# Reading a nanobody interface on ribose 5-phosphate isomerase B

The surface covered by this nanobody is mostly one helix of bacterial ribose 5-phosphate isomerase B, together with a little of a neighbouring strand. It mixes charged side chains with nonpolar ones.

Target sequence: MKIAIGADHGGYRLKDELVPIIEALGHEIEDVGCSCEQSVDYPDYALPVCEMVTSGKADRGILICGTGIGMSIAANKYPGIRCALVHDMFSAKATREHNDTNVLAMGERVIGPGVAAEIVKIWLETPFSNADRHIGRVNKVMELEKRFTVHP

Starting nanobody (VHH): QVQLVESGGGLVQAGGSLRLSCAASGLTISRYPLGWFRQAPGKEREFVAAITRGGLTFYADSVKGRFTISRDNSKNTQYLQMNSLKPEDTAVYYCAASDRSKIFKAEYYDYWGQGTQVTVSS

Structure prediction before any mutation:
Amino acid sequence: MKIAIGADHGGYRLKDELVPIIEALGHEIEDVGCSCEQSVDYPDYALPVCEMVTSGKADRGILICGTGIGMSIAANKYPGIRCALVHDMFSAKATREHNDTNVLAMGERVIGPGVAAEIVKIWLETPFSNADRHIGRVNKVMELEKRFTVHP
Amino acid sequence: QVQLVESGGGLVQAGGSLRLSCAASGLTISRYPLGWFRQAPGKEREFVAAITRGGLTFYADSVKGRFTISRDNSKNTQYLQMNSLKPEDTAVYYCAASDRSKIFKAEYYDYWGQGTQVTVSS
């Protein structure tokens, strides 16, 4: 798959460890940054990942900050994104099978690189179940987005 | 000015071992992904091994189990231990450092050594 990945200054070290792991699993990766210790604003790195996912330039996205929470909030504002904040392997699998998540968020200060690597492996290898009940629920989530999007 | 200097190359019989060293100056190796590449005559420079900033190691399939990349941050030096050498390992070996997260292609590396010849005879 083609994977877009981004992080702020609080998550870029974990991002840099995950990039070669994801490539070693056989995926193409687009790293949108950041690559520095300087303080940056996490929504600026969420945006290009979400654009790549919704345009089809990437199949899935990964976003990392200090806790992952800001990234998950920012990504979920972007129309068409279903971002899961995941810090355990059970949730990594369940969110793919049930919620058809297309963006993963994690916190570098919450989990170590070993757990993060296992979460990413599971999340990338797990297909959506395509069960009718889960399709219906995902469609209702997307309908909420349409209903409450303000028209200019 | 950044410099990477390889040493430890030479002629060795098949089945033998060599340890390559790469001393760095002008950069702190603990802050960079580090790699080894090799180039045989008439071929493109190919990935051999890499070590991430955090210490994770990766190897080309052709060298997995025989080669070990390591670093000594106190000496600002990275190493490639090459065991069970084969004639097909004959190449010029280059150490490299990257300012990027991607590590598997030569184009991702910004700093290069001049290379050291390794020749494995049958």

Residues are numbered sequentially along each chain, not by an antibody scheme. Every structure and outcome here comes from computation, with no affinity measured.

At the outset, the nanobody reaches the target through two loops, CDR2 and CDR3. Each design is made from the running best, initially the starting nanobody, and compared with it.

## Design 1

What does S101H/Y108F do in CDR3?

It is expected to give a much weaker binder and is discarded. The nanobody's S101 rests against target D16 and V19 and hydrogen-bonds to target D31, while its Y108 only grazes target E23. The variant has no reliable bound arrangement. Histidine may crowd the serine's site, but the two replacements cannot be separated.

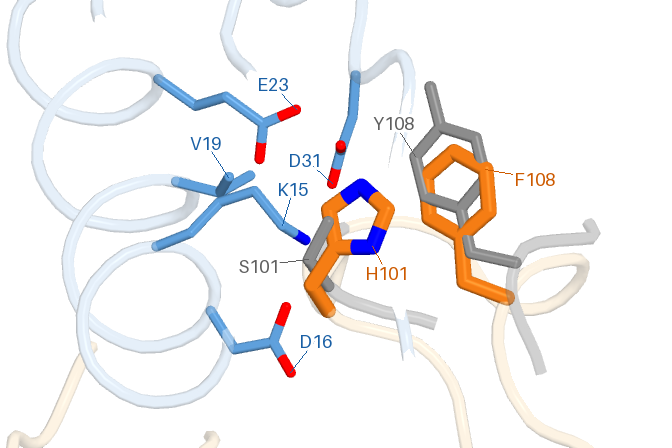
S101H/Y108F near target K15, D16, V19, E23 and D31, with old side chains gray, new ones orange and target residues blue. Throughout, dashed lines are the polar contacts of just the one model drawn; only those that persist from model to model count as bonds in the text.

## Design 2

How does the nanobody fare with F58Y/S101Q?

A much weaker binder is expected, so the start remains the running best. F58 in CDR2 lies against target P20, I21 and A24, and the variant cannot be placed with confidence. A hydroxyl on that nonpolar patch, a longer side chain at 101, or both could be responsible.

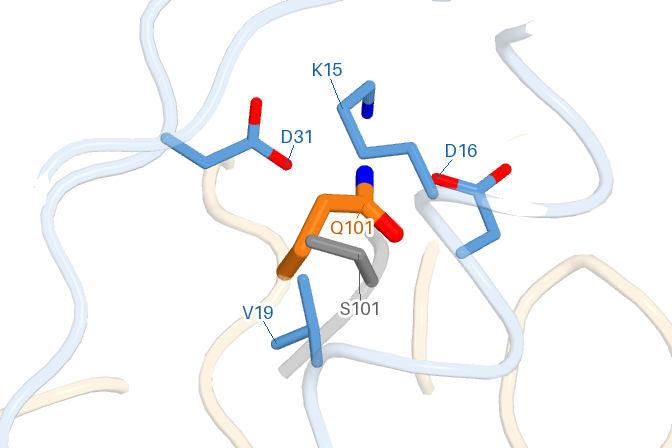
S101Q with target K15, D16, V19 and D31.

## Design 3

What follows from F58R alone?

This design is expected to be a far weaker binder and is dropped. No dependable complex emerges once arginine replaces the ring covering target P20, I21 and A24. These hydrocarbon side chains offer a charge no partner, which probably explains the preference for phenylalanine.

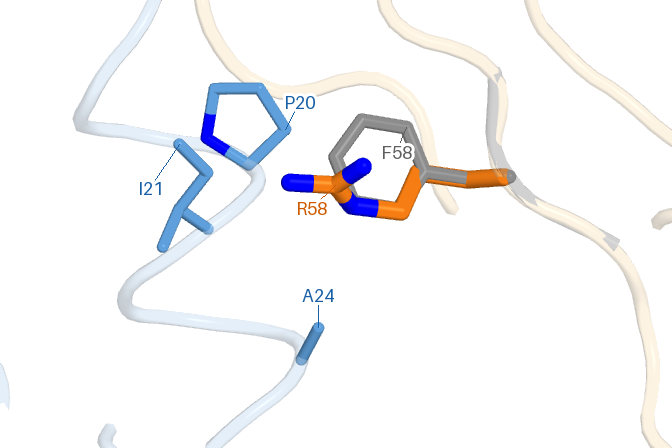
F58R laid onto the earlier design's pose, beside target P20, I21 and A24.

## Design 4

What is the effect of I103E in CDR3?

The prediction is a much weaker binder, and isoleucine stays. The nanobody's I103 sits against the ring of target P20, whereas the glutamate variant finds no convincing position. It likely loses a hydrophobic contact while bringing negative charge toward an already acidic helix.

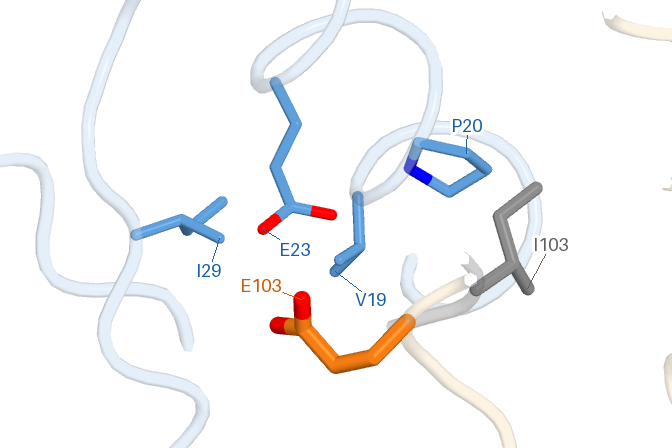
I103E laid onto the earlier design's pose, with target V19, P20, E23 and I29.

## Design 5

How does G54A in CDR2 compare?

It is expected to be a stronger binder and becomes the running best. The nanobody's G54 makes a backbone hydrogen bond to target E17. Alanine keeps that bond and also presses against E17, so its methyl group seems to add contact without disturbing the loop.

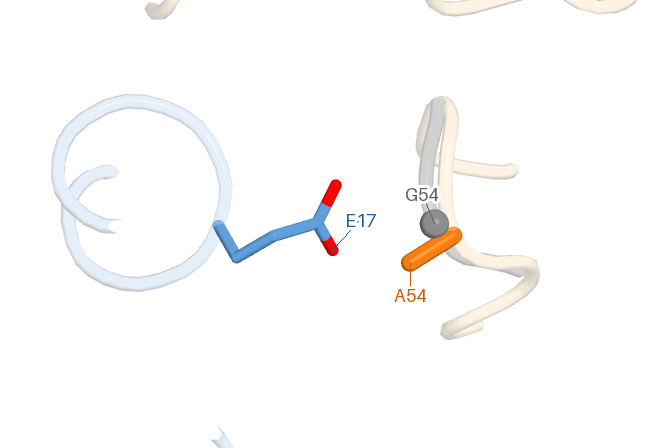
G54A beside target E17.

## Design 6

What happens with L56I/S101M?

The pair is expected to make a far weaker binder and is not kept. The nanobody's L56 leans on target I21, and its S101 on target D16 and V19, but the variant's placement is uncertain. Isoleucine branches closer to the backbone and methionine is much longer than serine, so either might spoil the fit.

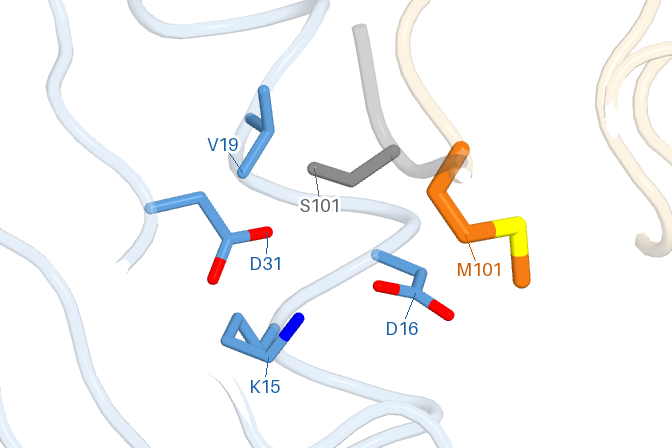
S101M laid onto the earlier design's pose, near target K15, D16, V19 and D31.

## Design 7

Where does K102L/I103W leave the nanobody?

It is expected to be a much weaker binder, leaving the running best unchanged. The nanobody's K102 lies along target E23 and I29 and hydrogen-bonds to the I29 backbone, while its I103 meets target P20. No trustworthy pose remains. Leucine lacks lysine's polar tip and tryptophan may be too bulky, though neither is tested alone.

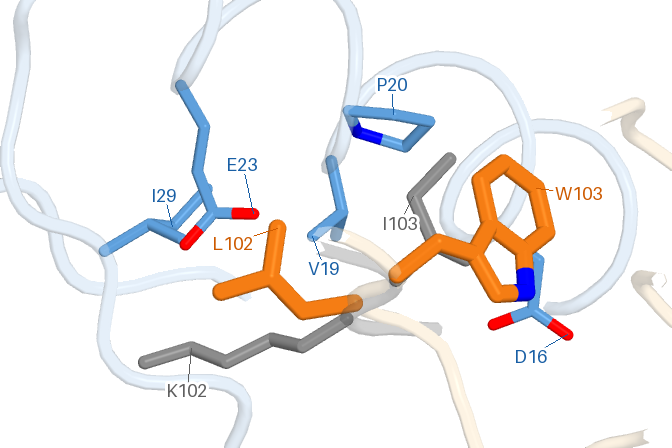
K102L/I103W laid onto the earlier design's pose, with target D16, V19, P20, E23 and I29.

## Design 8

What comes of A54G/S101A?

A weaker binder is expected, and neither replacement is retained. Glycine at 54 gives up the packing against target E17. Alanine at 101 still meets target D16 and V19 but loses the hydrogen bond to target D31, while the nanobody's F104 gains contact with target A24. Undoing G54A could explain the decline by itself, so the cost of S101A is unclear.

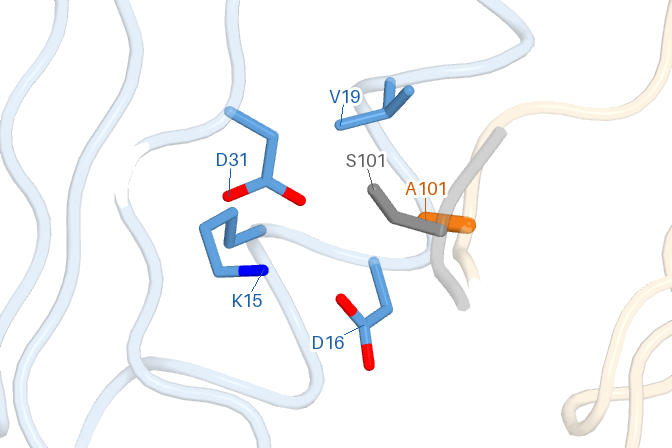
S101A with target K15, D16, V19 and D31.

## Design 9

How does A54V/F58Y affect the prediction?

The result is expected to be a far weaker binder and is set aside. Before the change, the nanobody's A54 touches target E17 and its F58 covers the nonpolar patch. Afterward, no bound arrangement is reliable. Valine may be too large, or tyrosine's hydroxyl unwelcome. Both designs containing F58Y fare badly, but each carries a second replacement.

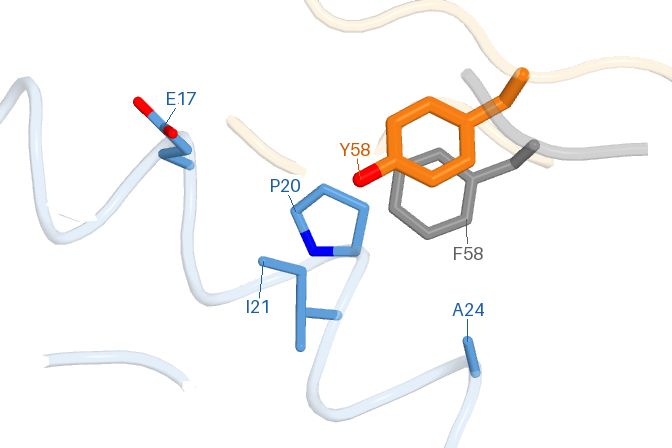
F58Y beside target E17, P20, I21 and A24.

## Design 10

What does R100G/S101G do in CDR3?

It is expected to give a stronger binder, and both replacements join G54A in the running best. The nanobody's R100 has no steady target contact, and G100 only brushes target D16. At 101, glycine trades serine's contacts for a backbone hydrogen bond to D16, while the nanobody's K102 loses its packing against target E23. Two glycines may let the loop bend so that its main chain meets the helix.

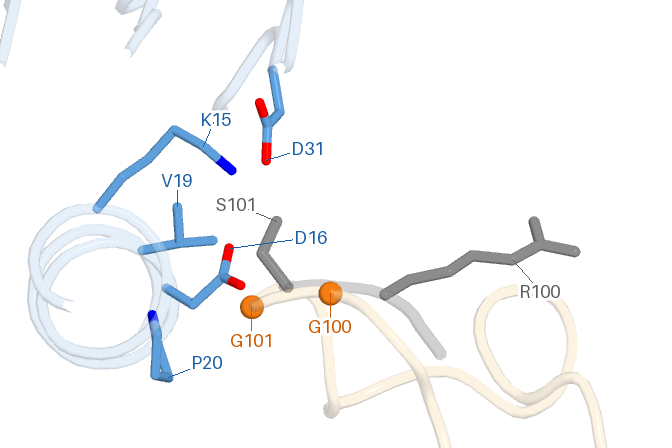
R100G/S101G with target K15, D16, V19, P20 and D31.

## Design 11

How does the nanobody fare with R31D/D99H?

A stronger binder is expected, making this the running best. In CDR1, R31 has no lasting contact, while the new aspartate grazes target R13. In CDR3, D99 skims target D16 and S35, and histidine skims only D16. The nanobody's R53 also ends up near the like-charged target R13.

These contacts explain little. One possibility is better charge matching, with an acid added near target R13 and another removed near target D16.

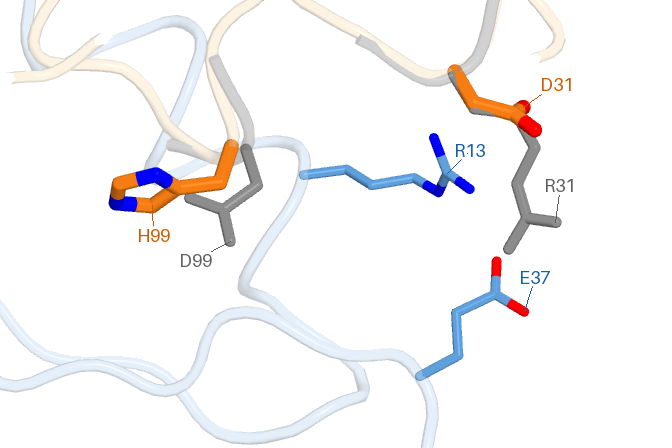
R31D/D99H with target R13 and E37.

## Design 12

What is the effect of R53K in CDR2?

The lysine variant is expected to be a weaker binder, so arginine stays. The nanobody's R53 lies against target D16 and forms a salt bridge with it. Lysine retains only the backbone hydrogen bond to target E17. Although it escapes the nearby charge of target R13, that apparently does not make up for losing arginine's broad, flat contact with D16.

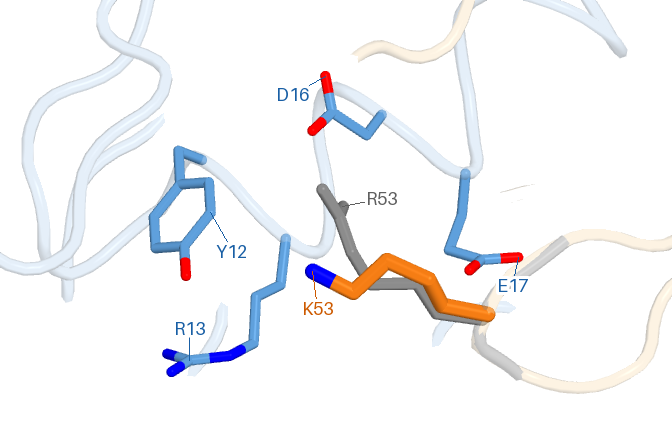
R53K among target Y12, R13, D16 and E17.

## Design 13

What happens with G101S/D110A?

This pair is expected to make a much weaker binder and is rejected. Serine at 101 touches target D16 and V19 but lacks glycine's backbone hydrogen bond. Elsewhere, the nanobody's R53 loses its packing against target D16 and its backbone bond to target E17, and its K102 loses a salt bridge that the running best makes with target E23. Serine may shift the loops, though an indirect effect of D110A remains possible, even with no steady target contact at 110 before or after.

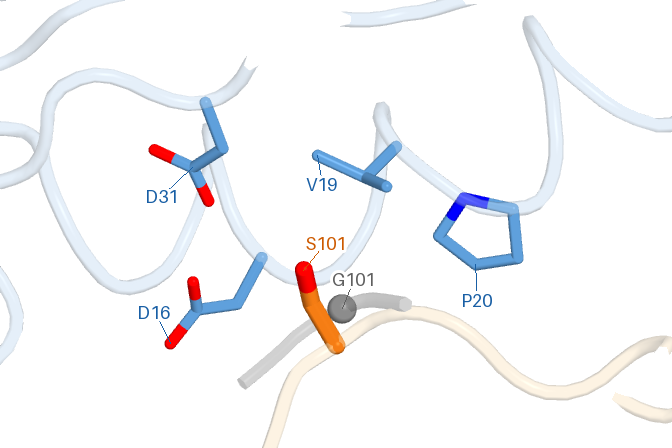
G101S with target D16, V19, P20 and D31.

## Design 14

What comes of T52L/F104Y?

A far weaker binder is expected, and the running best stands. The nanobody's T52 hydrogen-bonds to target E17, and its F104 rests on target P20 and E23. The variant cannot be positioned reliably. Leucine removes a hydroxyl from a polar contact and tyrosine adds one to a packed ring, so either could contribute.

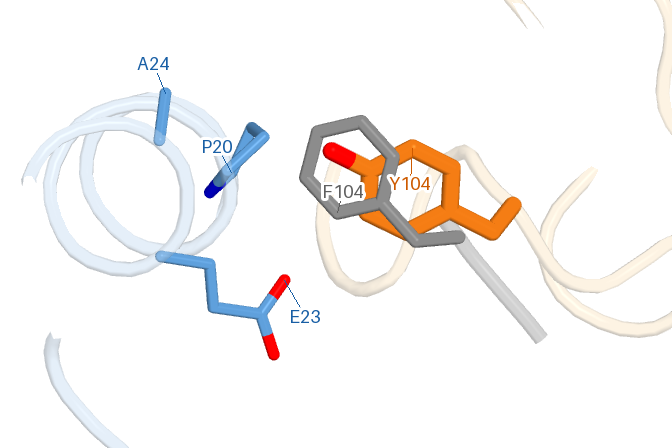
F104Y near target P20, E23 and A24.

## Design 15

What follows from G100R alone?

It is expected to be a weaker binder, so glycine is retained. Both residues make only glancing contact with target D16, which leaves the difference unexplained. This single replacement does show that the predictions prefer G100 in this setting, perhaps for its backbone freedom.

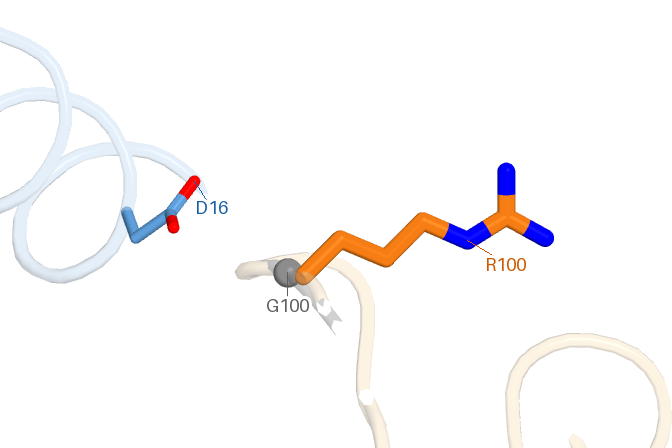
G100R beside target D16.

## What this target wants from a binder

The overall best is design 11, carrying R31D/G54A/D99H/R100G/S101G. It is expected to be a much stronger binder than the start, and its interface is predicted with confidence.

Final nanobody: QVQLVESGGGLVQAGGSLRLSCAASGLTISDYPLGWFRQAPGKEREFVAAITRAGLTFYADSVKGRFTISRDNSKNTQYLQMNSLKPEDTAVYYCAASHGGKIFKAEYYDYWGQGTQVTVSS

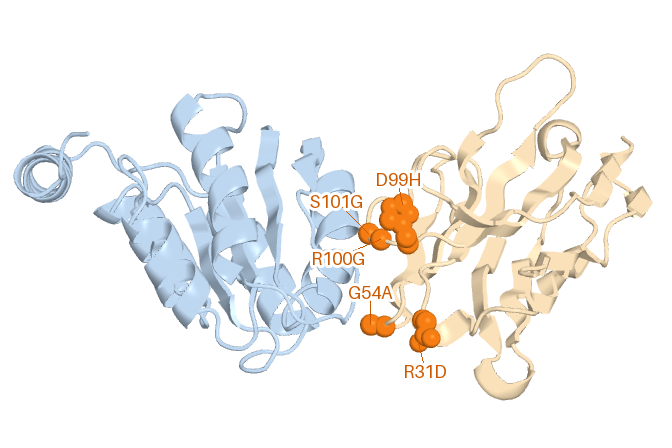
The whole final complex, with the target pale blue, the nanobody pale orange and side chains that differ from the start as orange spheres.

The predictions favor nonpolar side chains over target P20, I21 and A24, supplied by the nanobody's L56, F58, I103 and F104. Around that patch they favor polar partners for the target's acids: threonine at 52 for E17, arginine at 53 for D16, and lysine at 102 for E23 and the I29 backbone.

Small residues suit the close approaches, with alanine at 54 against target E17 and glycines at 100 and 101 beside target D16. The nanobody's D31 and H99 are favored as a pair at the rim.

The predictions argue against arginine at 58 or 100, glutamate at 103 and lysine at 53. Large residues at 101 and tyrosine at 58 or 104 also look risky, although that evidence comes only from paired replacements.